Biochemist: The target is a lipid/polyisoprenoid-binding YceI-like domain-containing protein from Vibrionaceae.

Its sequence: MTTHFFRVDYSAGLSGFALFAMSDEKVRGTDVAGLSYRGSYKQSGSTIKANVSMSIPAGTQLVTGTCPEHQSFDFPINFDTERPIQTQLSLPIGQISVAITPLP

The starting nanobody: EVQLLESGGGEVQPGGSLRLSCAASGFTFSDNWMSWYRQAPGKQREWVSTILNDGRLFYAESVKGRFTISRDNAKNTLYLQMSSLRAEDTAVYYCAKEVQDNNGNYNQPPAYWGQGTLVTVKP

This is the structural model for those sequences.
């Protein structure tokens, strides 16, 4: 059983990063804003294709204002266990470029 | 206009060493991820190594421990120090400026390549 760790950095204009752990076909993650991430993945070679559910607690400070109620939404995202990736995510606040780097 | 010019290729015996260079111009070198790729005869181009703009280094498993990527931002130059060379390392080596696709993914081939430099490791 191998656990993979990743750092996800947000592009210019946003501050913060998230950490993800992947083991036993399960995804877990959190970021500095207090969002949590859960999901599942499939691995083929170095490529990981994940379906992630982002959980946004009530009271979270978003760029669009304070989130009034708990929300969640799902998105697909790819990781690579060997090489860094830069990609875009479709989030409630719009398209966000992220840099995803594997951790030792 | 983005220009990338590789040099330093040549013939070498197994176990030997070579240092490749890539002179870059036409973009802000220090702000960009830079990579080496290679293409062996009859094979698809494959990723070898990437250096991020913050200096973090990443290597394909097949070259880890043998190759070292580096950059000199003052000279706009990317390097690949290759050691312990094997016959399977024979390829044309390409310097690349990494770009995002329309969805921001680096998983597509870079749009900007050098002309390549041939590395031949004798059998």
């Amino acid at each position: 059983m191998t656990t993979h760790f990743f750092r996800v950095d947000y592009s210019a204009g946003l501050s913060g990063f998230a950490l993800f752990a992947m083991s036993d076909e399960k995804v877990r993650g959190t970021d500095v804003a207090g969002l949590s991430y859960r999901g599942s993945y499939k691995q083929s070679g170095s490529t990981i294709k994940a379906n992630v559910s982002m959980s946004i607690p009530a009271g979270t400070q978003l760029v669009t204002g304070t989130c009034p109620e708990h929300q969640s939404f799902d998105f697909p995202i790819n990781f690579d266990t060997e090489r860094p990736i830069q990609t875009q995510l479709s989030l409630p606040i719009g398209q966000i470029s992220v840099a995803i780097t594997p951790l030792p | 206009e983005v220009q990338l010019l590789e040099s330093g290729g040549g013939e070498v015996q197994p176990g030997g060493s070579l240092r490749l260079s890539c002179a870059a111009s036409g973009f802000t070198f220090s702000d960009n991820w830079m990579s080496w790729y290679r293409q062996a005869p009859g094979k698809q181009r494959e990723w070898v190594s990437t250096i991020l703009n913050d200096g973090r280094l990443f290597y394909a498993e097949s070259v880890k421990g043998r190759f070292t990527i580096s950059r000199d931002n003052a000279k706009n130059t990317l390097y690949l120090q290759m050691s312990s060379l094997r016959a399977e390392d024979t390829a044309v080596y390409y310097c690349a400026k990494e770009v995002q696709d329309n969805n921001g993914n680096y998983n597509q081939p870079p749009a900007y390549w050098g002309q390549g430099t041939l590395v031949t490791v004798k059998p």

Structural biologist: All structures and outcomes here are computed predictions rather than measurements, so real binding may differ.

Biochemist: Numbering each chain sequentially, what does the nanobody swap T50→R do?

Structural biologist: It is predicted to be very harmful. T50, in CDR2, rests against the target's P84, and with arginine the nanobody cannot be placed reliably. A long, charged side chain probably fits poorly against that proline ring.

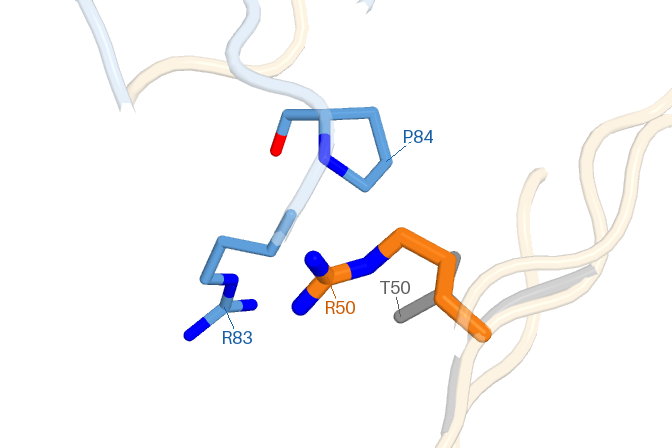
T50→R is overlaid on the earlier pose, with the old side chain gray, the new one orange, and target R83 and P84 blue. Here and below, any dashes link polar atoms that lie close in one sampled model; some don't hold up in repeat predictions, and the text doesn't count them.

Biochemist: What about L52→Q + Y106→Q?

Structural biologist: The pair is predicted to be harmful. L52 in CDR2 touches target P84, while Y106 in CDR3 lies against target Q86 and hydrogen-bonds to it, backbone to backbone. No dependable pose emerges for the variant. Losing nonpolar surface may matter, but I cannot separate the swaps.

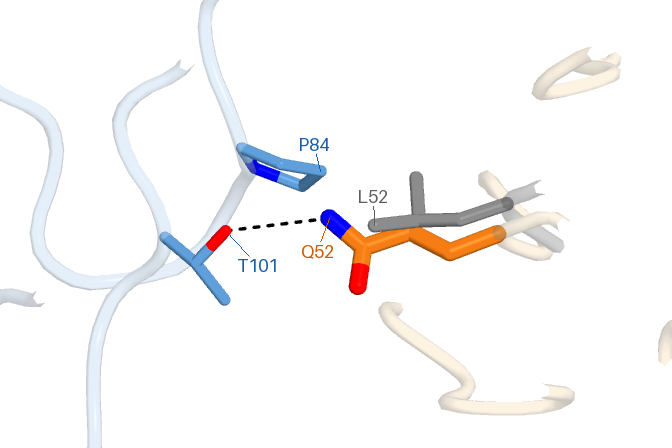
L52→Q is shown with target P84 and T101.

Biochemist: And T50→Y?

Structural biologist: This is predicted to be harmful too. Threonine's contact with target P84 gives way to an uncertain arrangement. Aromatic rings often stack well on proline, but there may be too little room here.

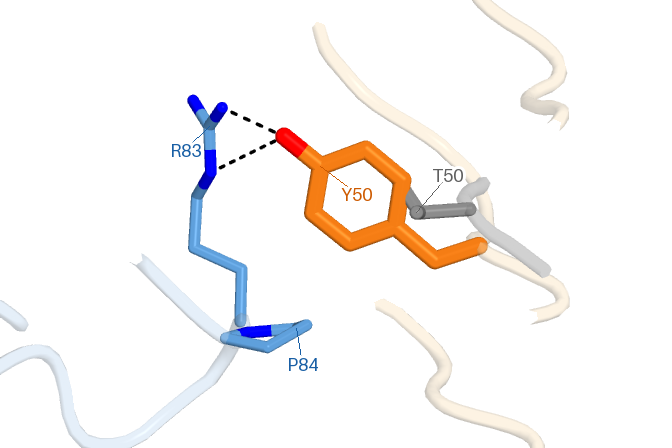
T50→Y appears beside target R83 and P84.

Biochemist: How does E98→H fare?

Structural biologist: It is predicted to be severely harmful. E98, in CDR3, forms a salt bridge with target R83. Histidine has no negative charge to offer that arginine, which may be why the variant finds no clear docking position.

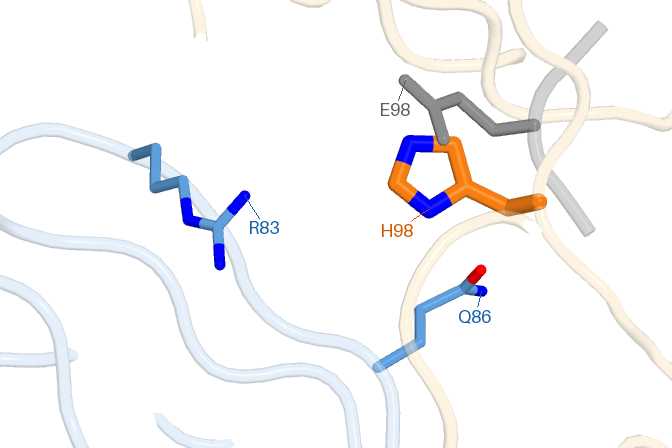
E98→H is drawn with target R83 and Q86.

Biochemist: What happens with W33→Y?

Structural biologist: The predicted effect is very harmful. W33, in CDR1, spreads across target P84, I85, Q86 and A99. With tyrosine the placement is unreliable, perhaps because a single ring cannot cover the same patch.

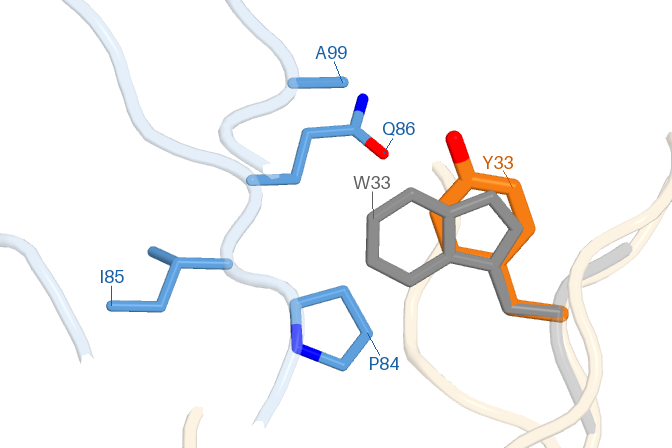
W33→Y is laid onto the earlier pose by target P84, I85, Q86 and A99.

Biochemist: And R56→T?

Structural biologist: That swap is predicted to be helpful, and the variant becomes the current lead. R56, in CDR2, has a salt bridge to target D9 and both touches and hydrogen-bonds to target T101, whereas threonine makes no lasting contact. The nanobody shifts: its Q100 gains a hydrogen bond to target S97, while its N105 and Y106 stop packing against target T87 and Q86, respectively. These contacts don't readily explain the gain.

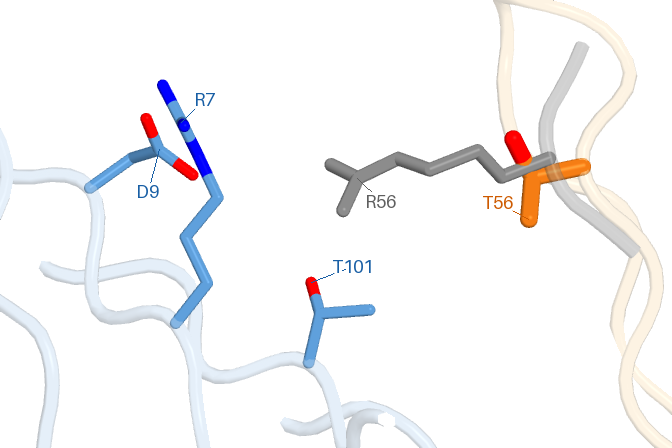
R56→T is shown with target R7, D9 and T101.

Biochemist: On that background, what does T50→W do?

Structural biologist: It is predicted to be very harmful. Where threonine sits against target P84, tryptophan leaves the complex poorly defined. As with arginine and tyrosine, excess bulk is the likely problem.

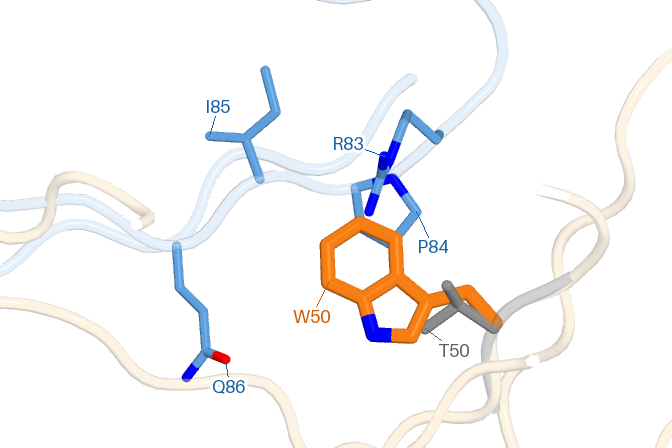
T50→W is overlaid on the earlier pose near target R83, P84, I85 and Q86.

Biochemist: What about D101→T?

Structural biologist: This one is predicted to be helpful, and joins T56 in the current lead. D101, in CDR3, only grazes target Q88. Threonine pairs its backbone with those of target Q86 and Q88, and adds hydrogen bonds to target T87 and the Q86 backbone. The nanobody's N103 also gains backbone pairing with target Q88, and its Y106 a hydrogen bond to target D80. Being β-branched, threonine favors an extended backbone, which plausibly helps CDR3 lie along the target's strand.

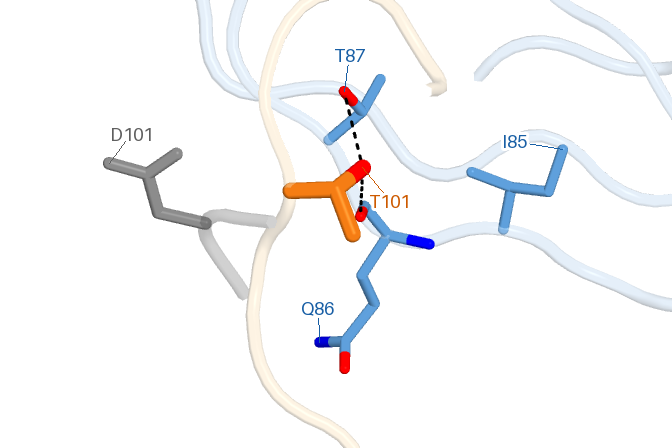
D101→T is shown by target I85, Q86 and T87, with the old binder laid onto the new pose.

Biochemist: How about E98→T + Q100→Y?

Structural biologist: Together they are predicted to be very harmful. In the current lead, E98 pairs with target R83, while Q100, also in CDR3, lies against target T87 and Q88 and hydrogen-bonds to S97. The variant has no trustworthy pose. Losing the salt bridge could suffice, so tyrosine's own effect is unknown.

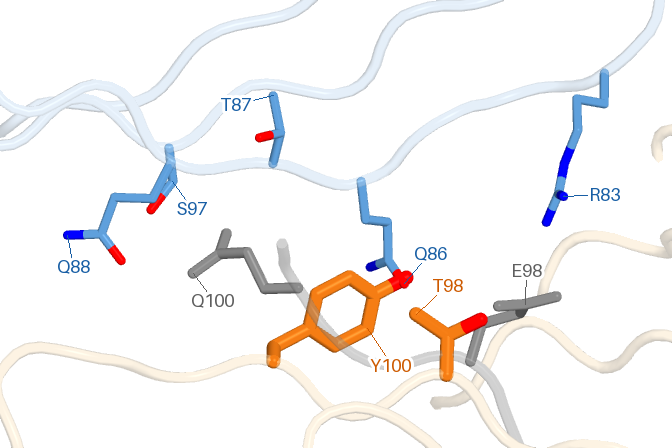
E98→T + Q100→Y is overlaid on the earlier pose with target R83, Q86, T87, Q88 and S97.

Biochemist: And E98→H + N103→R?

Structural biologist: That combination is predicted to be strongly harmful. It replaces the partner of target R83, along with a CDR3 asparagine whose backbone bonds to target N78, T87 and Q88. The new contacts cannot be assigned. E98→H alone is very harmful in the starting design, so the arginine need not be responsible.

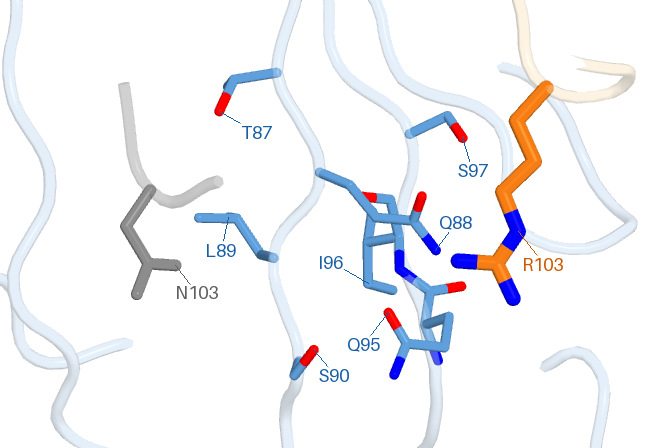
N103→R is laid onto the earlier pose near target T87, Q88, L89 and S97.

Biochemist: What does E98→D do?

Structural biologist: It is predicted to be very harmful. Aspartate keeps the charge, yet no convincing complex forms. It is one methylene shorter, which suggests that the bridge to target R83 depends on reach as well.

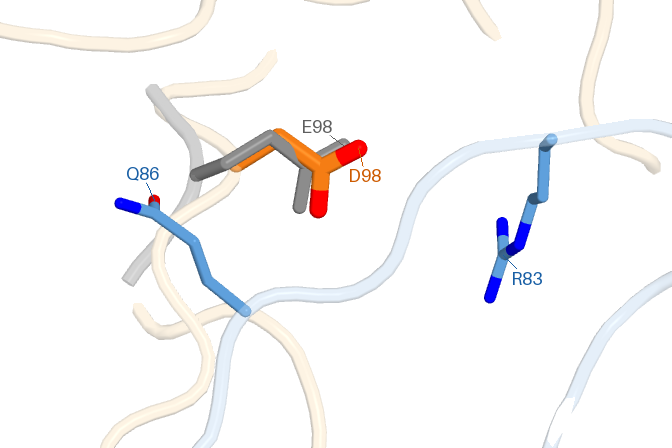
E98→D appears with target R83 and Q86.

Biochemist: And T56→R + Q100→L?

Structural biologist: The pair is predicted to be helpful, and both swaps enter the current lead. Unlike threonine, the restored R56 hydrogen-bonds to target T101, though it sits near the positive target R7. L100 gives up glutamine's hydrogen bond to target S97 but packs against Q86 as well as T87 and Q88. The nanobody's framework E61 also gains a backbone hydrogen bond to target E82. Leucine may suit the nonpolar parts of the strand's side chains, but neither swap is isolated here.

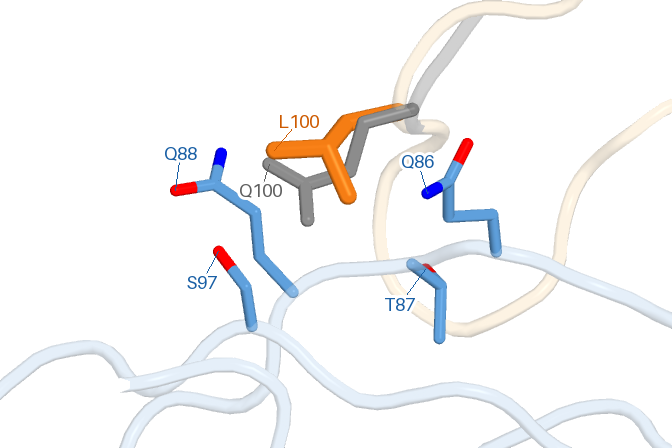
Q100→L is shown with target Q86, T87, Q88 and S97.

Biochemist: What happens with N103→I?

Structural biologist: It is predicted to be very harmful. Isoleucine nestles against target P76, I77, Q88 and L89 and keeps the backbone bond to T87, but asparagine's backbone pairing with target N78 and Q88 disappears. The nanobody also loses backbone bonds from its T101 to target Q88, its G104 to target T87 and its E61 to target E82. Extra packing apparently cannot repay that disruption.

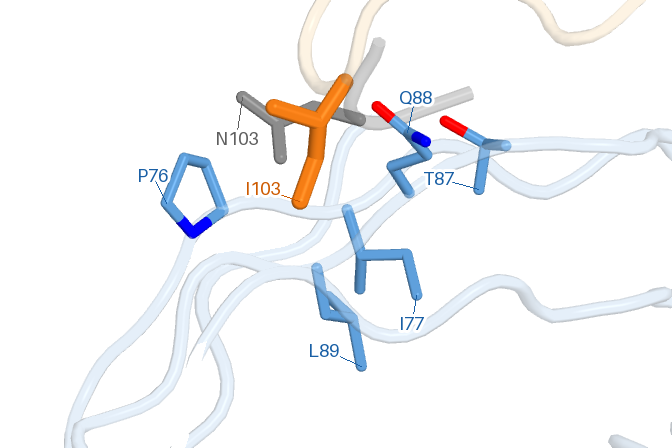
N103→I is drawn among target P76, I77, T87, Q88 and L89.

Biochemist: And Y106→E?

Structural biologist: The swap is predicted to be severely harmful. In the current lead, Y106 hydrogen-bonds to target T47 and D80 and lies against D80, R83 and I85. Glutamate holds no persistent contact, and the backbone bonds from nanobody E61 to target E82 and nanobody N103 to target N78 go too. The ring's packing is probably missed, and target D80 may repel the new charge.

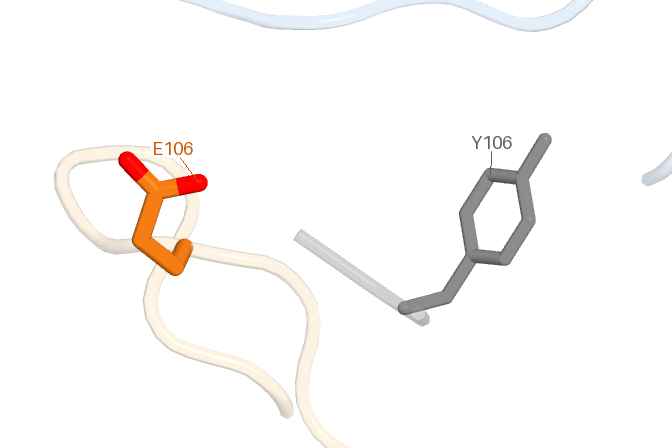
Y106→E is shown with the old binder laid onto the new pose and no target residue near enough to draw.

Biochemist: How does L52→I fare?

Structural biologist: It is predicted to be harmless, with no clear gain, so the current lead keeps leucine. Both side chains touch target P84, and the nanobody's R56 adds packing against target T101. A similarly sized hydrophobic residue seems to serve equally well.

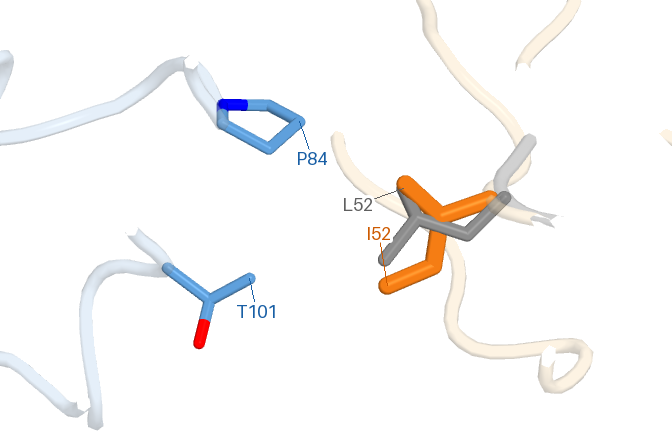
L52→I appears beside target P84 and T101.

Biochemist: What about E98→I + N103→D?

Structural biologist: These are predicted to be very harmful together. E98's bridge to target R83 is no longer possible, and without a reliable pose I cannot tell whether position 103 keeps its backbone bonds. This variant cannot apportion the blame.

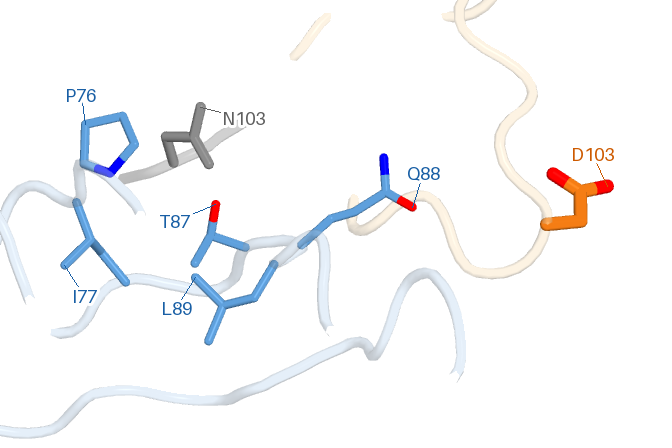
N103→D is overlaid on the earlier pose by target P76, I77, T87, Q88 and L89.

Biochemist: And E98→I by itself?

Structural biologist: Alone, it is also predicted to be very harmful. Isoleucine cannot pair with the charge of target R83, and the placement is again uncertain. This swap could therefore account for the preceding result without N103→D.

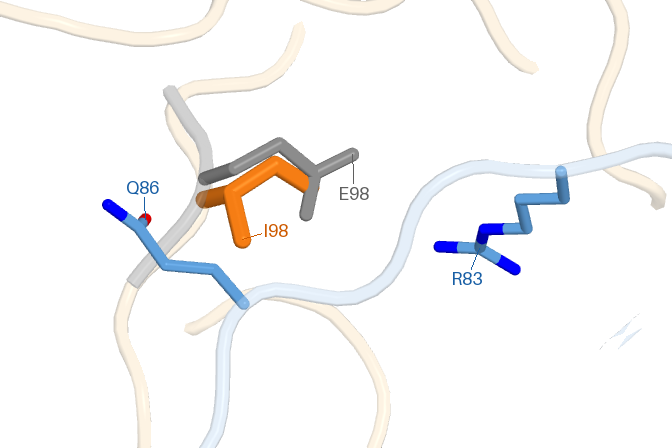
E98→I is laid onto the earlier pose near target R83 and Q86.

Biochemist: What does W33→Q do?

Structural biologist: It is predicted to be strongly harmful. Tryptophan covers target P84, I85, Q86 and A99, whereas glutamine yields no settled pose. Together with the tyrosine result, this suggests that the broad indole surface matters.

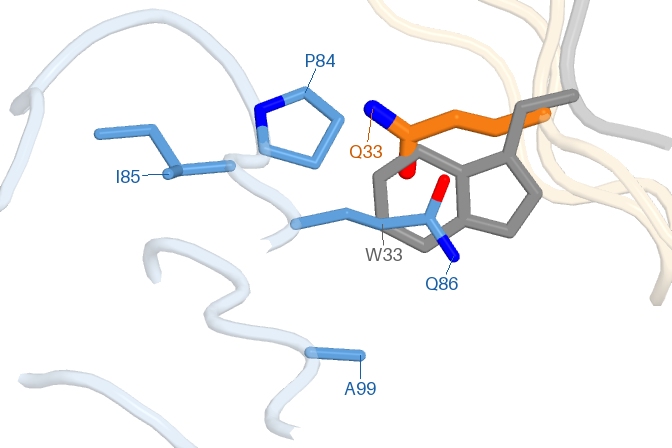
W33→Q is shown with target P84, I85, Q86 and A99.

Biochemist: Which design comes out best overall?

Structural biologist: The one carrying Q100→L + D101→T, with position 56 back at arginine. It is predicted to be far better than the start, with moderate confidence in its modelled interface.

Its sequence: EVQLLESGGGEVQPGGSLRLSCAASGFTFSDNWMSWYRQAPGKQREWVSTILNDGRLFYAESVKGRFTISRDNAKNTLYLQMSSLRAEDTAVYYCAKEVLTNNGNYNQPPAYWGQGTLVTVKP

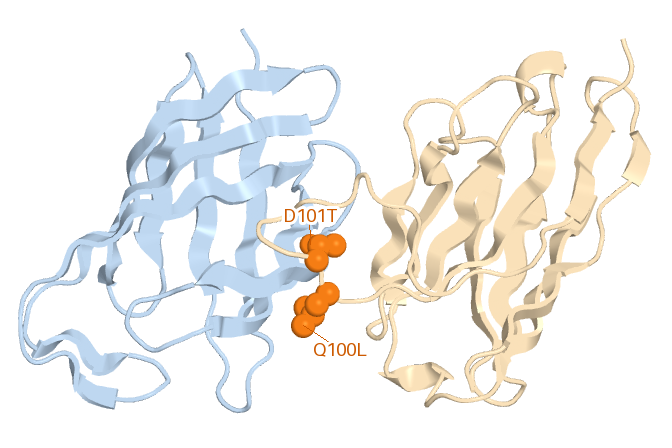
The whole complex shows the target in pale blue and the nanobody in pale orange, with its L100 and T101 side chains as orange spheres.

Biochemist: So what does this target want from a binder?

Structural biologist: The predictions favor a snug enclosure of target P84 by the nanobody's W33, W47, T50, L52 and F58. That means tryptophan at 33, a small residue at 50, and leucine or isoleucine at 52. Next door, target R83 takes a hydrogen bond from the nanobody's Y37 and a salt bridge from its E98, where both charge and length appear necessary.

They also favor a CDR3 that hydrogen-bonds along the target's Q86 to Q88 strand, with threonine at 101, asparagine at 103, and a tyrosine at 106 reaching target T47 and D80. Leucine at 100 with arginine at 56 is favored as a pair, though arginine's own value is unclear.

They argue against bulk at 50, a smaller side chain at 33, replacing glutamate at 98, an acid at 106, and trading backbone pairing at 103 for hydrophobic contact.